The starting design was an 87-residue helical minibinder, modelled against a phage-related protein from Deinococcus.

Target sequence: MSFRLHLARLPDRLDTPRPLLIDDFLAMAHAGKQTCLRAVVEMCADLHENGMASRYIKHLGGPLYELKKRASDGGARVYFFRYGQDFVLVHAECKTQDQADQHLLYEALNVIEALEGHQPVLETRR

Starting design: EEEEMYEFIEELAEKIAALQAALEEYKKSRPLSPEEEEKVKNIEAILFFLKLFTGNDDEKYRFSKSTIEKLFELLYIALKLFLQLRQ

Predicted structure:
Amino acid sequence: MSFRLHLARLPDRLDTPRPLLIDDFLAMAHAGKQTCLRAVVEMCADLHENGMASRYIKHLGGPLYELKKRASDGGARVYFFRYGQDFVLVHAECKTQDQADQHLLYEALNVIEALEGHQPVLETRR
Amino acid sequence: EEEEMYEFIEELAEKIAALQAALEEYKKSRPLSPEEEEKVKNIEAILFFLKLFTGNDDEKYRFSKSTIEKLFELLYIALKLFLQLRQ
């Protein structure tokens, strides 16, 4: 049985909420970071199939997790959190340094906080 | 407007499937060099990403027009790579 993956959308944006991960993936594609794109997809597929048993997972603290895989273009990362039996994907990046982009981490934490205190940002339907 | 978005999502899904089918036939029709295999992997990654969410009823009908346009842009990148592969 596979695990559902959802796309995080920030509820405090003035325009129509948009999936943050799609912007990240498109930016990587335009930048020609093909090995990072493949790593992101591989990691998402593994999370989808294996859930928290995925080999790529690192706990970042509190509710925040990352999928991490080294690629030729850089270190591929996908930031996510758990929501019931499901996972919410927030951001992806292809970085040349070991540390996560603090802006992306703050956005992921903002999404988590919004889900706990306000309208849900999850795109799940029954 | 909502009906228009459903039509775009269905068009997107049809084009993703068509490109995937064309890629599978290309892979079967000839042996691939290592360089060609890398290009195929790049195309497959974009198509997989697209299918992960456009094949998910919980997500795809919640996309805005701007999101759908970005997904079409990804598809066009994959198509361009495929056409370059076939040259």

The binder sat on the target through its second and third helices and the loop between them. Helix 2 ran from the target's Gln34 and Arg38, past Val41, to a hydrophobic patch including Leu5, Leu7, Leu21, Ile22 and Phe25. The loop lay beside the target strand carrying His6, near Arg4 and Arg9, while helix 3 covered the target's surface from Pro19 to His30.

All structures and outcomes here come from computation, and no affinity was measured. Each variant was made from the best design so far, the incumbent, and compared with it.

## Variant 1: position 70

Mutating Lys70 to Phe in binder helix 3 gave a variant predicted to bind far more weakly. The lysine had packed against the target's Asp23 and Leu26 and formed a salt bridge with Asp23, although it also lay near the like-charged Arg18.

The mutant could not be placed reliably, so its contacts are unknown. Phenylalanine cannot pair with a carboxylate, and losing that pairing while adding a rigid ring may have outweighed any relief of repulsion. The starting design remained the incumbent.

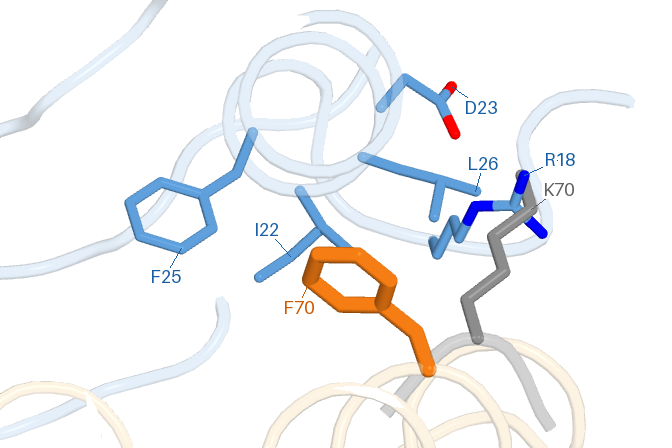
Lys70 to Phe near the target's Arg18, Asp23 and Leu26, with the old side chain in gray, the new one in orange and target residues in blue. The close-ups each come from a single predicted structure, whose polar contacts are dashed; a bond that most other predictions lack is treated as absent in the text.

## Variant 2: positions 58 and 71

Asp58 to Glu in the loop was combined with Leu71 to Asp in helix 3, and the modelled interface deteriorated sharply. Asp58 had formed a salt bridge with the target's Arg4 and touched its tail at Thr124 and Arg125. Leu71 had rested on the target's Ile22.

No trustworthy pose emerged. Putting a charge against isoleucine seems the likelier culprit, since a carboxylate gives up water there without gaining a partner, but this variant alone could not separate the mutations. Both were dropped.

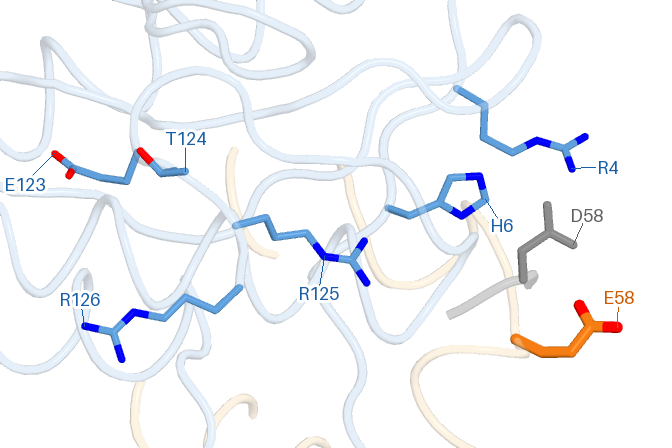
Asp58 to Glu, shown with the target's Arg4, His6, Thr124 and Arg125.

## Variant 3: position 67

With Thr67 changed to Glu in helix 3, the binder was predicted to bind more tightly. Threonine had packed only on the target's Pro19. Glutamate kept that contact and reached the target's Arg9, packing against it and forming a salt bridge.

A longer, acidic side chain plausibly suits this spot because its methylenes can lie against proline while its tip meets arginine. Elsewhere, the binder's Asp58 shifted from the target's tail toward His6, its Arg62 lost a backbone hydrogen bond to Arg9, and its Lys70 gained contact with the target's Ile22. This variant became the incumbent.

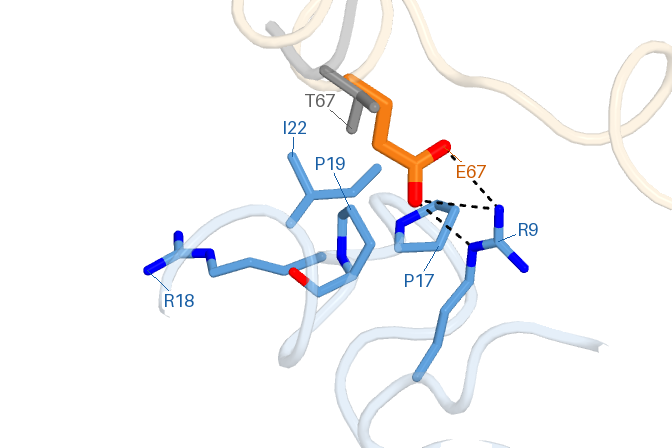
Thr67 to Glu, with the target's Arg9, Arg18 and Pro19.

## Variant 4: positions 42 and 48

A variant carrying Asn42 to Thr and Phe48 to Thr, both in helix 2, outperformed the incumbent in silico. Asn42 had packed on the target's Gln34 and hydrogen-bonded to its Arg38. Thr42 kept those interactions and added a hydrogen bond to Gln34. Phe48 had covered the target's Val41 and Ala45, whereas Thr48 touched only Val41.

The neighbours adjusted too: the binder's Phe49 gained the target's Val41, and its Leu52 moved from the target's Leu5 to Cys44. The added hydrogen bond could have helped, or removing a bulky ring could have let the helix settle. Neither mutation was tested alone, so the credit belongs to the pair. Both joined Glu67 in the new incumbent.

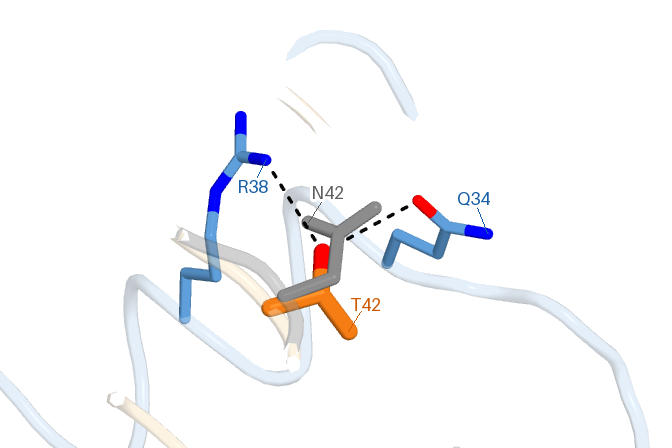
Asn42 to Thr beside the target's Gln34 and Arg38.

## Variant 5: positions 61 and 64

The loop mutations Tyr61 to Phe and Ser64 to Thr left predicted binding about the same. Neither original residue had a persistent target contact, and Phe61 found none either. Thr64, with its extra methyl group, packed on the target's Thr16, but this peripheral contact brought no evident benefit. The incumbent stayed.

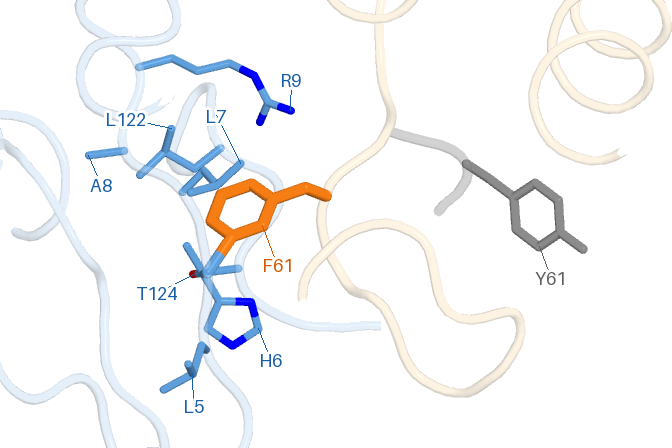
Tyr61 to Phe near the target's His6, Arg9 and Leu122, with the old binder superimposed on the new pose.

## Variant 6: position 61

Tyr61 to Phe on its own performed much like the incumbent in silico. With or without the hydroxyl, the ring made no lasting contact with the target, which probably explains the indifference. Tyrosine was retained.

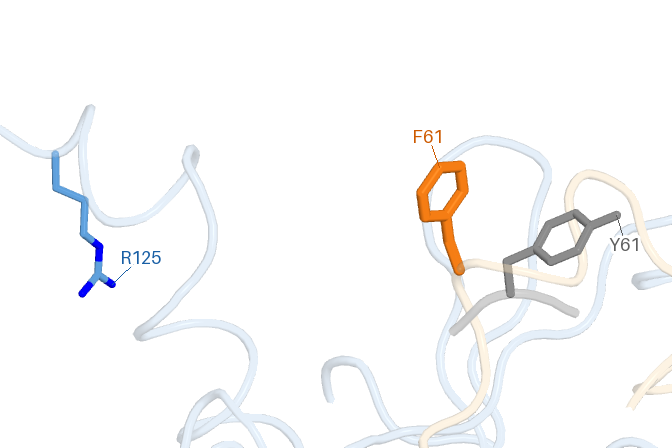
Tyr61 to Phe, shown with the target's Arg125.

## Variant 7: position 45

Changing Ala45 to Val in helix 2 made the design less likely to bind, by the model. Alanine had fitted against the target's Arg38 and Val41. Valine touched both and also reached the target's Leu37, but the binder's Glu38 and Thr42 lost their hydrogen bonds to Arg38.

The branched side chain may have crowded a close fit between helices, disturbing polar interactions worth more than the extra packing. Valine also favors helices less than alanine does. The mutation was not kept.

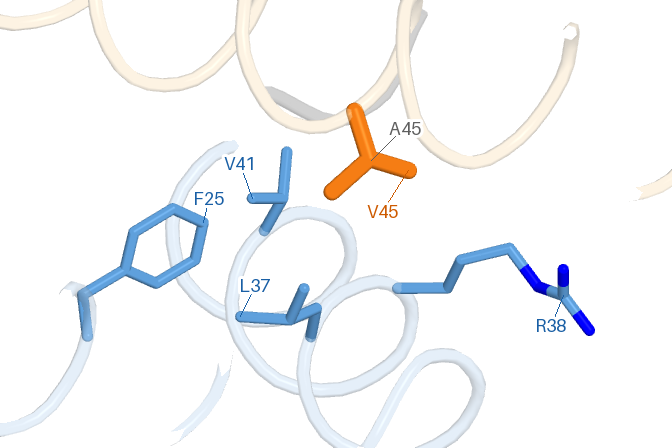
Ala45 to Val among the target's Phe25, Leu37, Arg38 and Val41.

## Variant 8: position 58

Asp58 to Glu, now alone, left the modelled interface essentially level. Both acids packed on the target's Arg4 and formed a salt bridge with it, so the loop apparently had room for another methylene. The binder's Arg62 also picked up contact with the target's Glu123.

This tolerance points toward Leu71 to Asp as the damaging mutation in variant 2, although the background had changed since then. The incumbent kept Asp58.

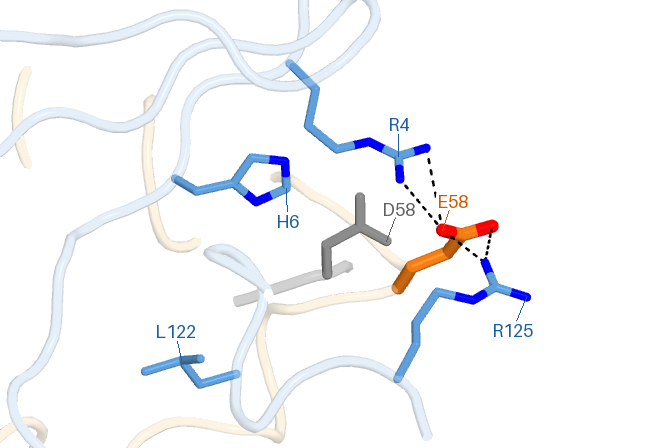
Asp58 to Glu, with the target's Arg4, His6 and Arg125.

## Variant 9: position 53

The variant with Phe53 to Tyr in helix 2 underperformed in silico. Phenylalanine had nestled among the target's Leu5, Leu7 and Leu89, while tyrosine retained only Leu7. The losses spread along the helix, as the binder's Phe49 let go of the target's Val41 and its Leu52 left the target's Cys44 and His48.

A leucine-lined pocket offers a hydroxyl little to bond with, so the ring probably shifted and unsettled its neighbours. Phe53 stayed.

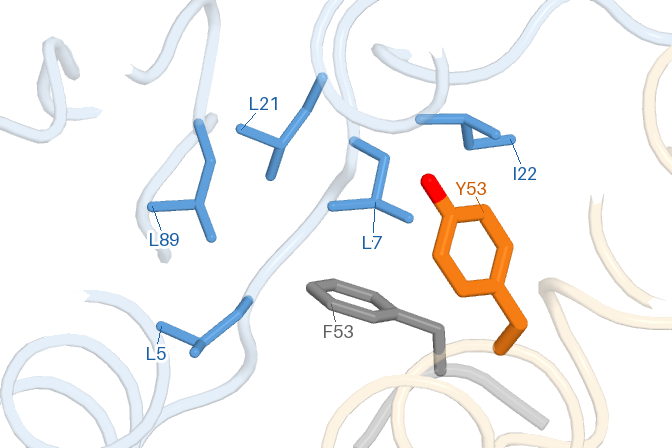
Phe53 to Tyr amid the target's Leu5, Leu7, Leu21, Ile22 and Leu89.

## Variant 10: positions 41 and 54

Pairing Lys41 to Glu with Thr54 to Leu in helix 2 made no clear difference to predicted binding. Lys41 had packed on the target's Arg38, and glutamate added a salt bridge to that packing. Position 54 had no stable target contact as either residue, while the binder's Leu52 gained the target's Leu5 and Ala45. These additions did not translate into an advantage, and neither mutation was carried forward.

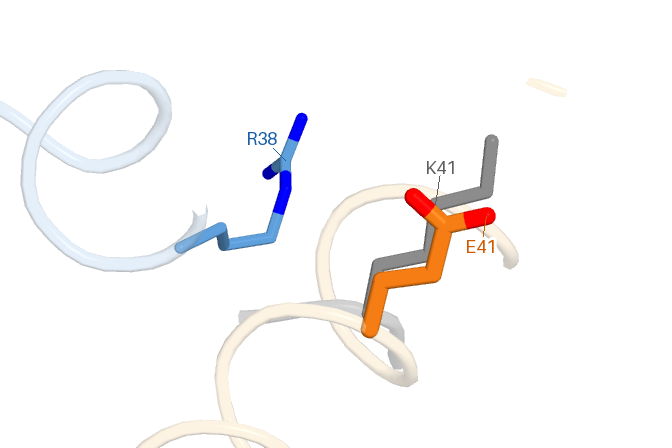
Lys41 to Glu beside the target's Arg38.

## Variant 11: position 74

After Leu74 to Ile in helix 3, the design was about as likely to bind as before, by the model. Both isomers packed on the target's Phe25 and Leu26, suggesting that this surface accepts either hydrophobic shape. The binder's Ile46 gained contact with Phe25, while its Glu73 stopped packing on the target's His30. The incumbent was unchanged.

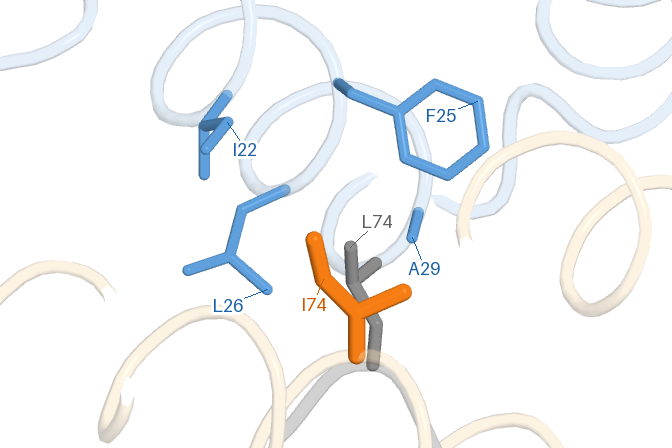
Leu74 to Ile, with the target's Ile22, Phe25, Leu26 and Ala29.

## Variant 12: positions 61 and 62

Tyr61 to Phe together with Arg62 to Lys neither improved nor worsened the modelled interface appreciably. Position 61 again made no sustained contact. The binder's Arg62 had sat close to the like-charged Arg9 of the target, and lysine only grazed that residue and the target's Val121 and Leu122. The swap kept the positive charge and supplied no firm interaction, which may be why little changed. Neither mutation was adopted.

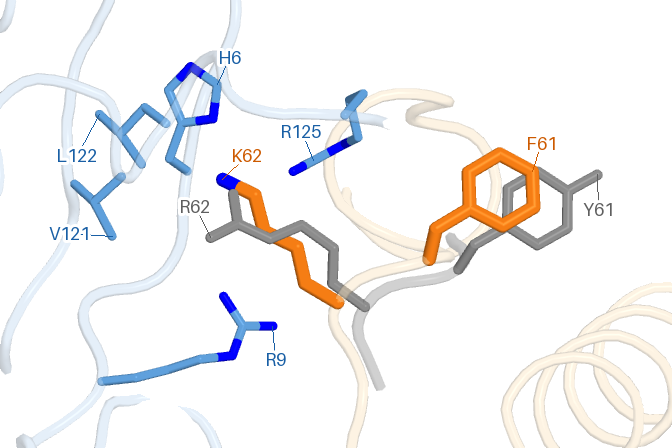
Arg62 to Lys and Tyr61 to Phe near the target's Arg9, Val121 and Leu122.

## Variant 13: position 49

Mutating Phe49 to Ala in helix 2 gave a design predicted to bind about as tightly as the incumbent. The ring had packed on the target's Leu21, Ile22, Phe25 and Val41, and alanine reached only Phe25.

The binder's Phe53 traded the target's Leu89 for Leu21, and its Leu52 gained the target's Ala45. That repacking may have compensated in part, but the contacts do not really explain why so much side chain was dispensable. Phe49 remained in the incumbent.

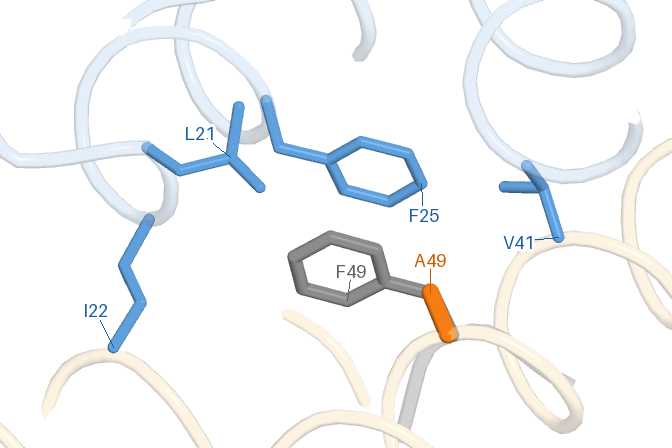
Phe49 to Ala, facing the target's Leu21, Ile22, Phe25 and Val41.

## Variant 14: position 41

By itself, Lys41 to Glu finished roughly even with the incumbent in silico. As in variant 10, glutamate preserved the packing on the target's Arg38 and added a salt bridge. That arginine already had an acidic partner in the binder's Glu38, so another may have had little to offer. Lysine stayed.

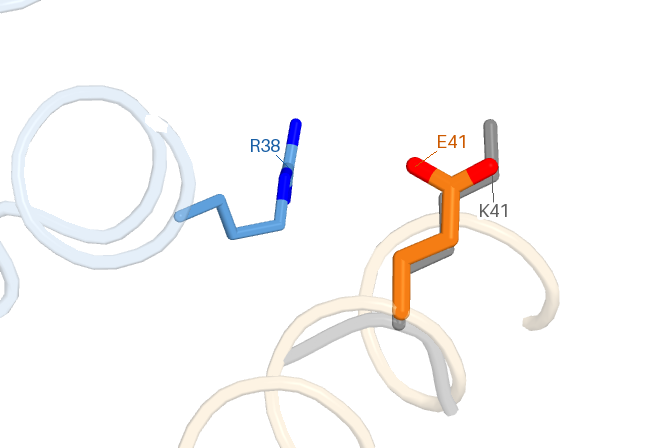
The Lys41 to Glu mutation, drawn with the target's Arg38.

## Variant 15: position 59

Shortening Glu59 to Asp in the loop had no clear effect on predicted binding. Glutamate had packed on and hydrogen-bonded to the target's His6, bonded to the backbone of its Leu7 and formed a salt bridge with its Arg9. Aspartate gave all this up and merely brushed the target's Arg125, while the binder's Arg62 regained its backbone hydrogen bond to Arg9.

Exposed polar contacts compete with water and can contribute less than they appear to, which might apply here. The mutation was not retained.

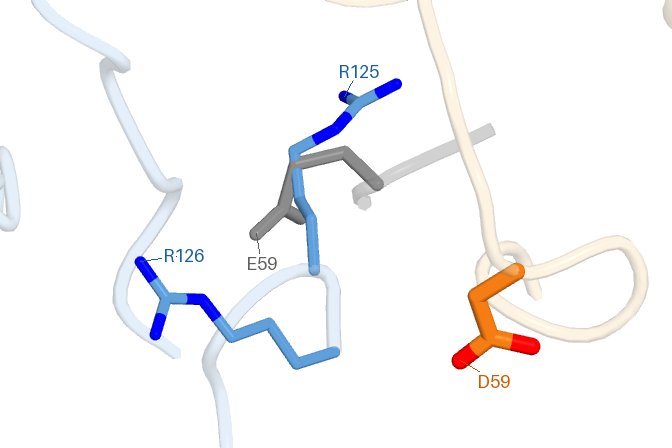
Glu59 to Asp near the target's Arg125 and Arg126, with the old binder overlaid on the new pose.

## Variant 16: position 59

With Glu59 to Gln, the modelled interface held about steady. The neutral amide replaced glutamate's interactions with the target's His6, Leu7 and Arg9 by a hydrogen bond to the backbone of its Leu5. The binder's Lys70 also gained contact with the target's Pro19. Taken with the aspartate result, this suggests that neither glutamate's length nor its charge was essential. The incumbent stood.

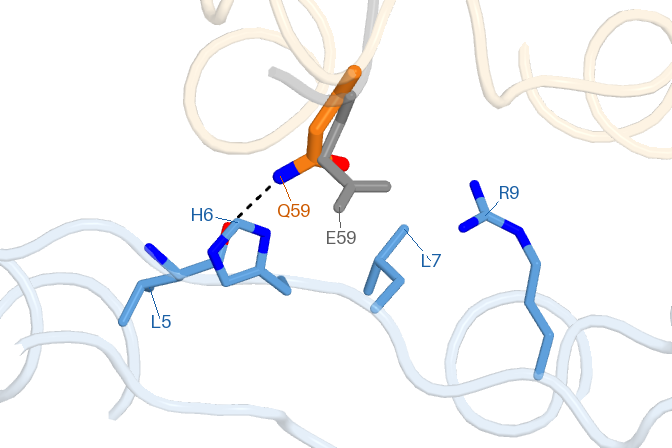
Glu59 to Gln alongside the target's Leu5, His6, Leu7 and Arg9.

## The final design

The best design overall was variant 4, carrying Asn42 to Thr, Phe48 to Thr and Thr67 to Glu. It was predicted to bind far more tightly than the starting design, and its interface was modelled with confidence.

Final design: EEEEMYEFIEELAEKIAALQAALEEYKKSRPLSPEEEEKVKTIEAILTFLKLFTGNDDEKYRFSKSEIEKLFELLYIALKLFLQLRQ

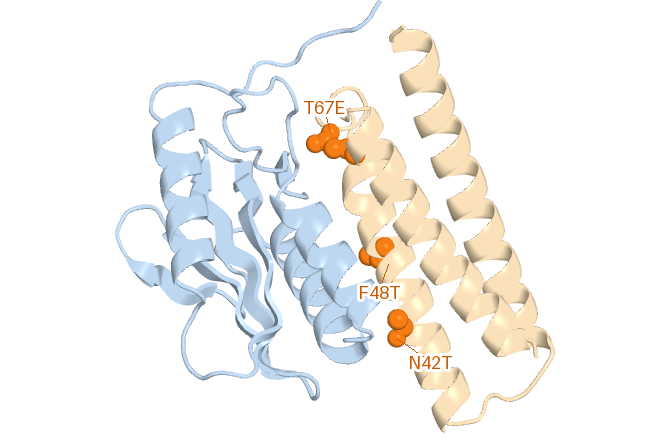
The whole final complex, with the target in pale blue, the binder in pale orange and side chains that differ from the start as orange spheres.

## What this target wants

The predictions favor a hydrophobic centre with a careful fit. Binder position 53 preferred phenylalanine to tyrosine among the target's Leu5, Leu7 and Leu89, and position 45 preferred alanine to valine against the target's Arg38 and Val41. Position 71 probably needs to stay hydrophobic over the target's Ile22, while position 74 accepted leucine or isoleucine.

Around that centre, they favor specific charge pairs: glutamate at binder position 67 for the target's Arg9, and lysine at 70 for its Asp23. Threonines at binder positions 42 and 48 were favored as a pair, the first hydrogen-bonding to the target's Gln34 and Arg38 and the second resting on its Val41. Binder positions 41, 49, 58, 59, 61 and 62 tolerated the substitutions tried, even when contacts were visibly gained or lost.

By the model, the things to avoid are extra bulk at binder position 45, a hydroxyl on the ring at 53, an aromatic in place of Lys70 and, most likely, an acid at 71.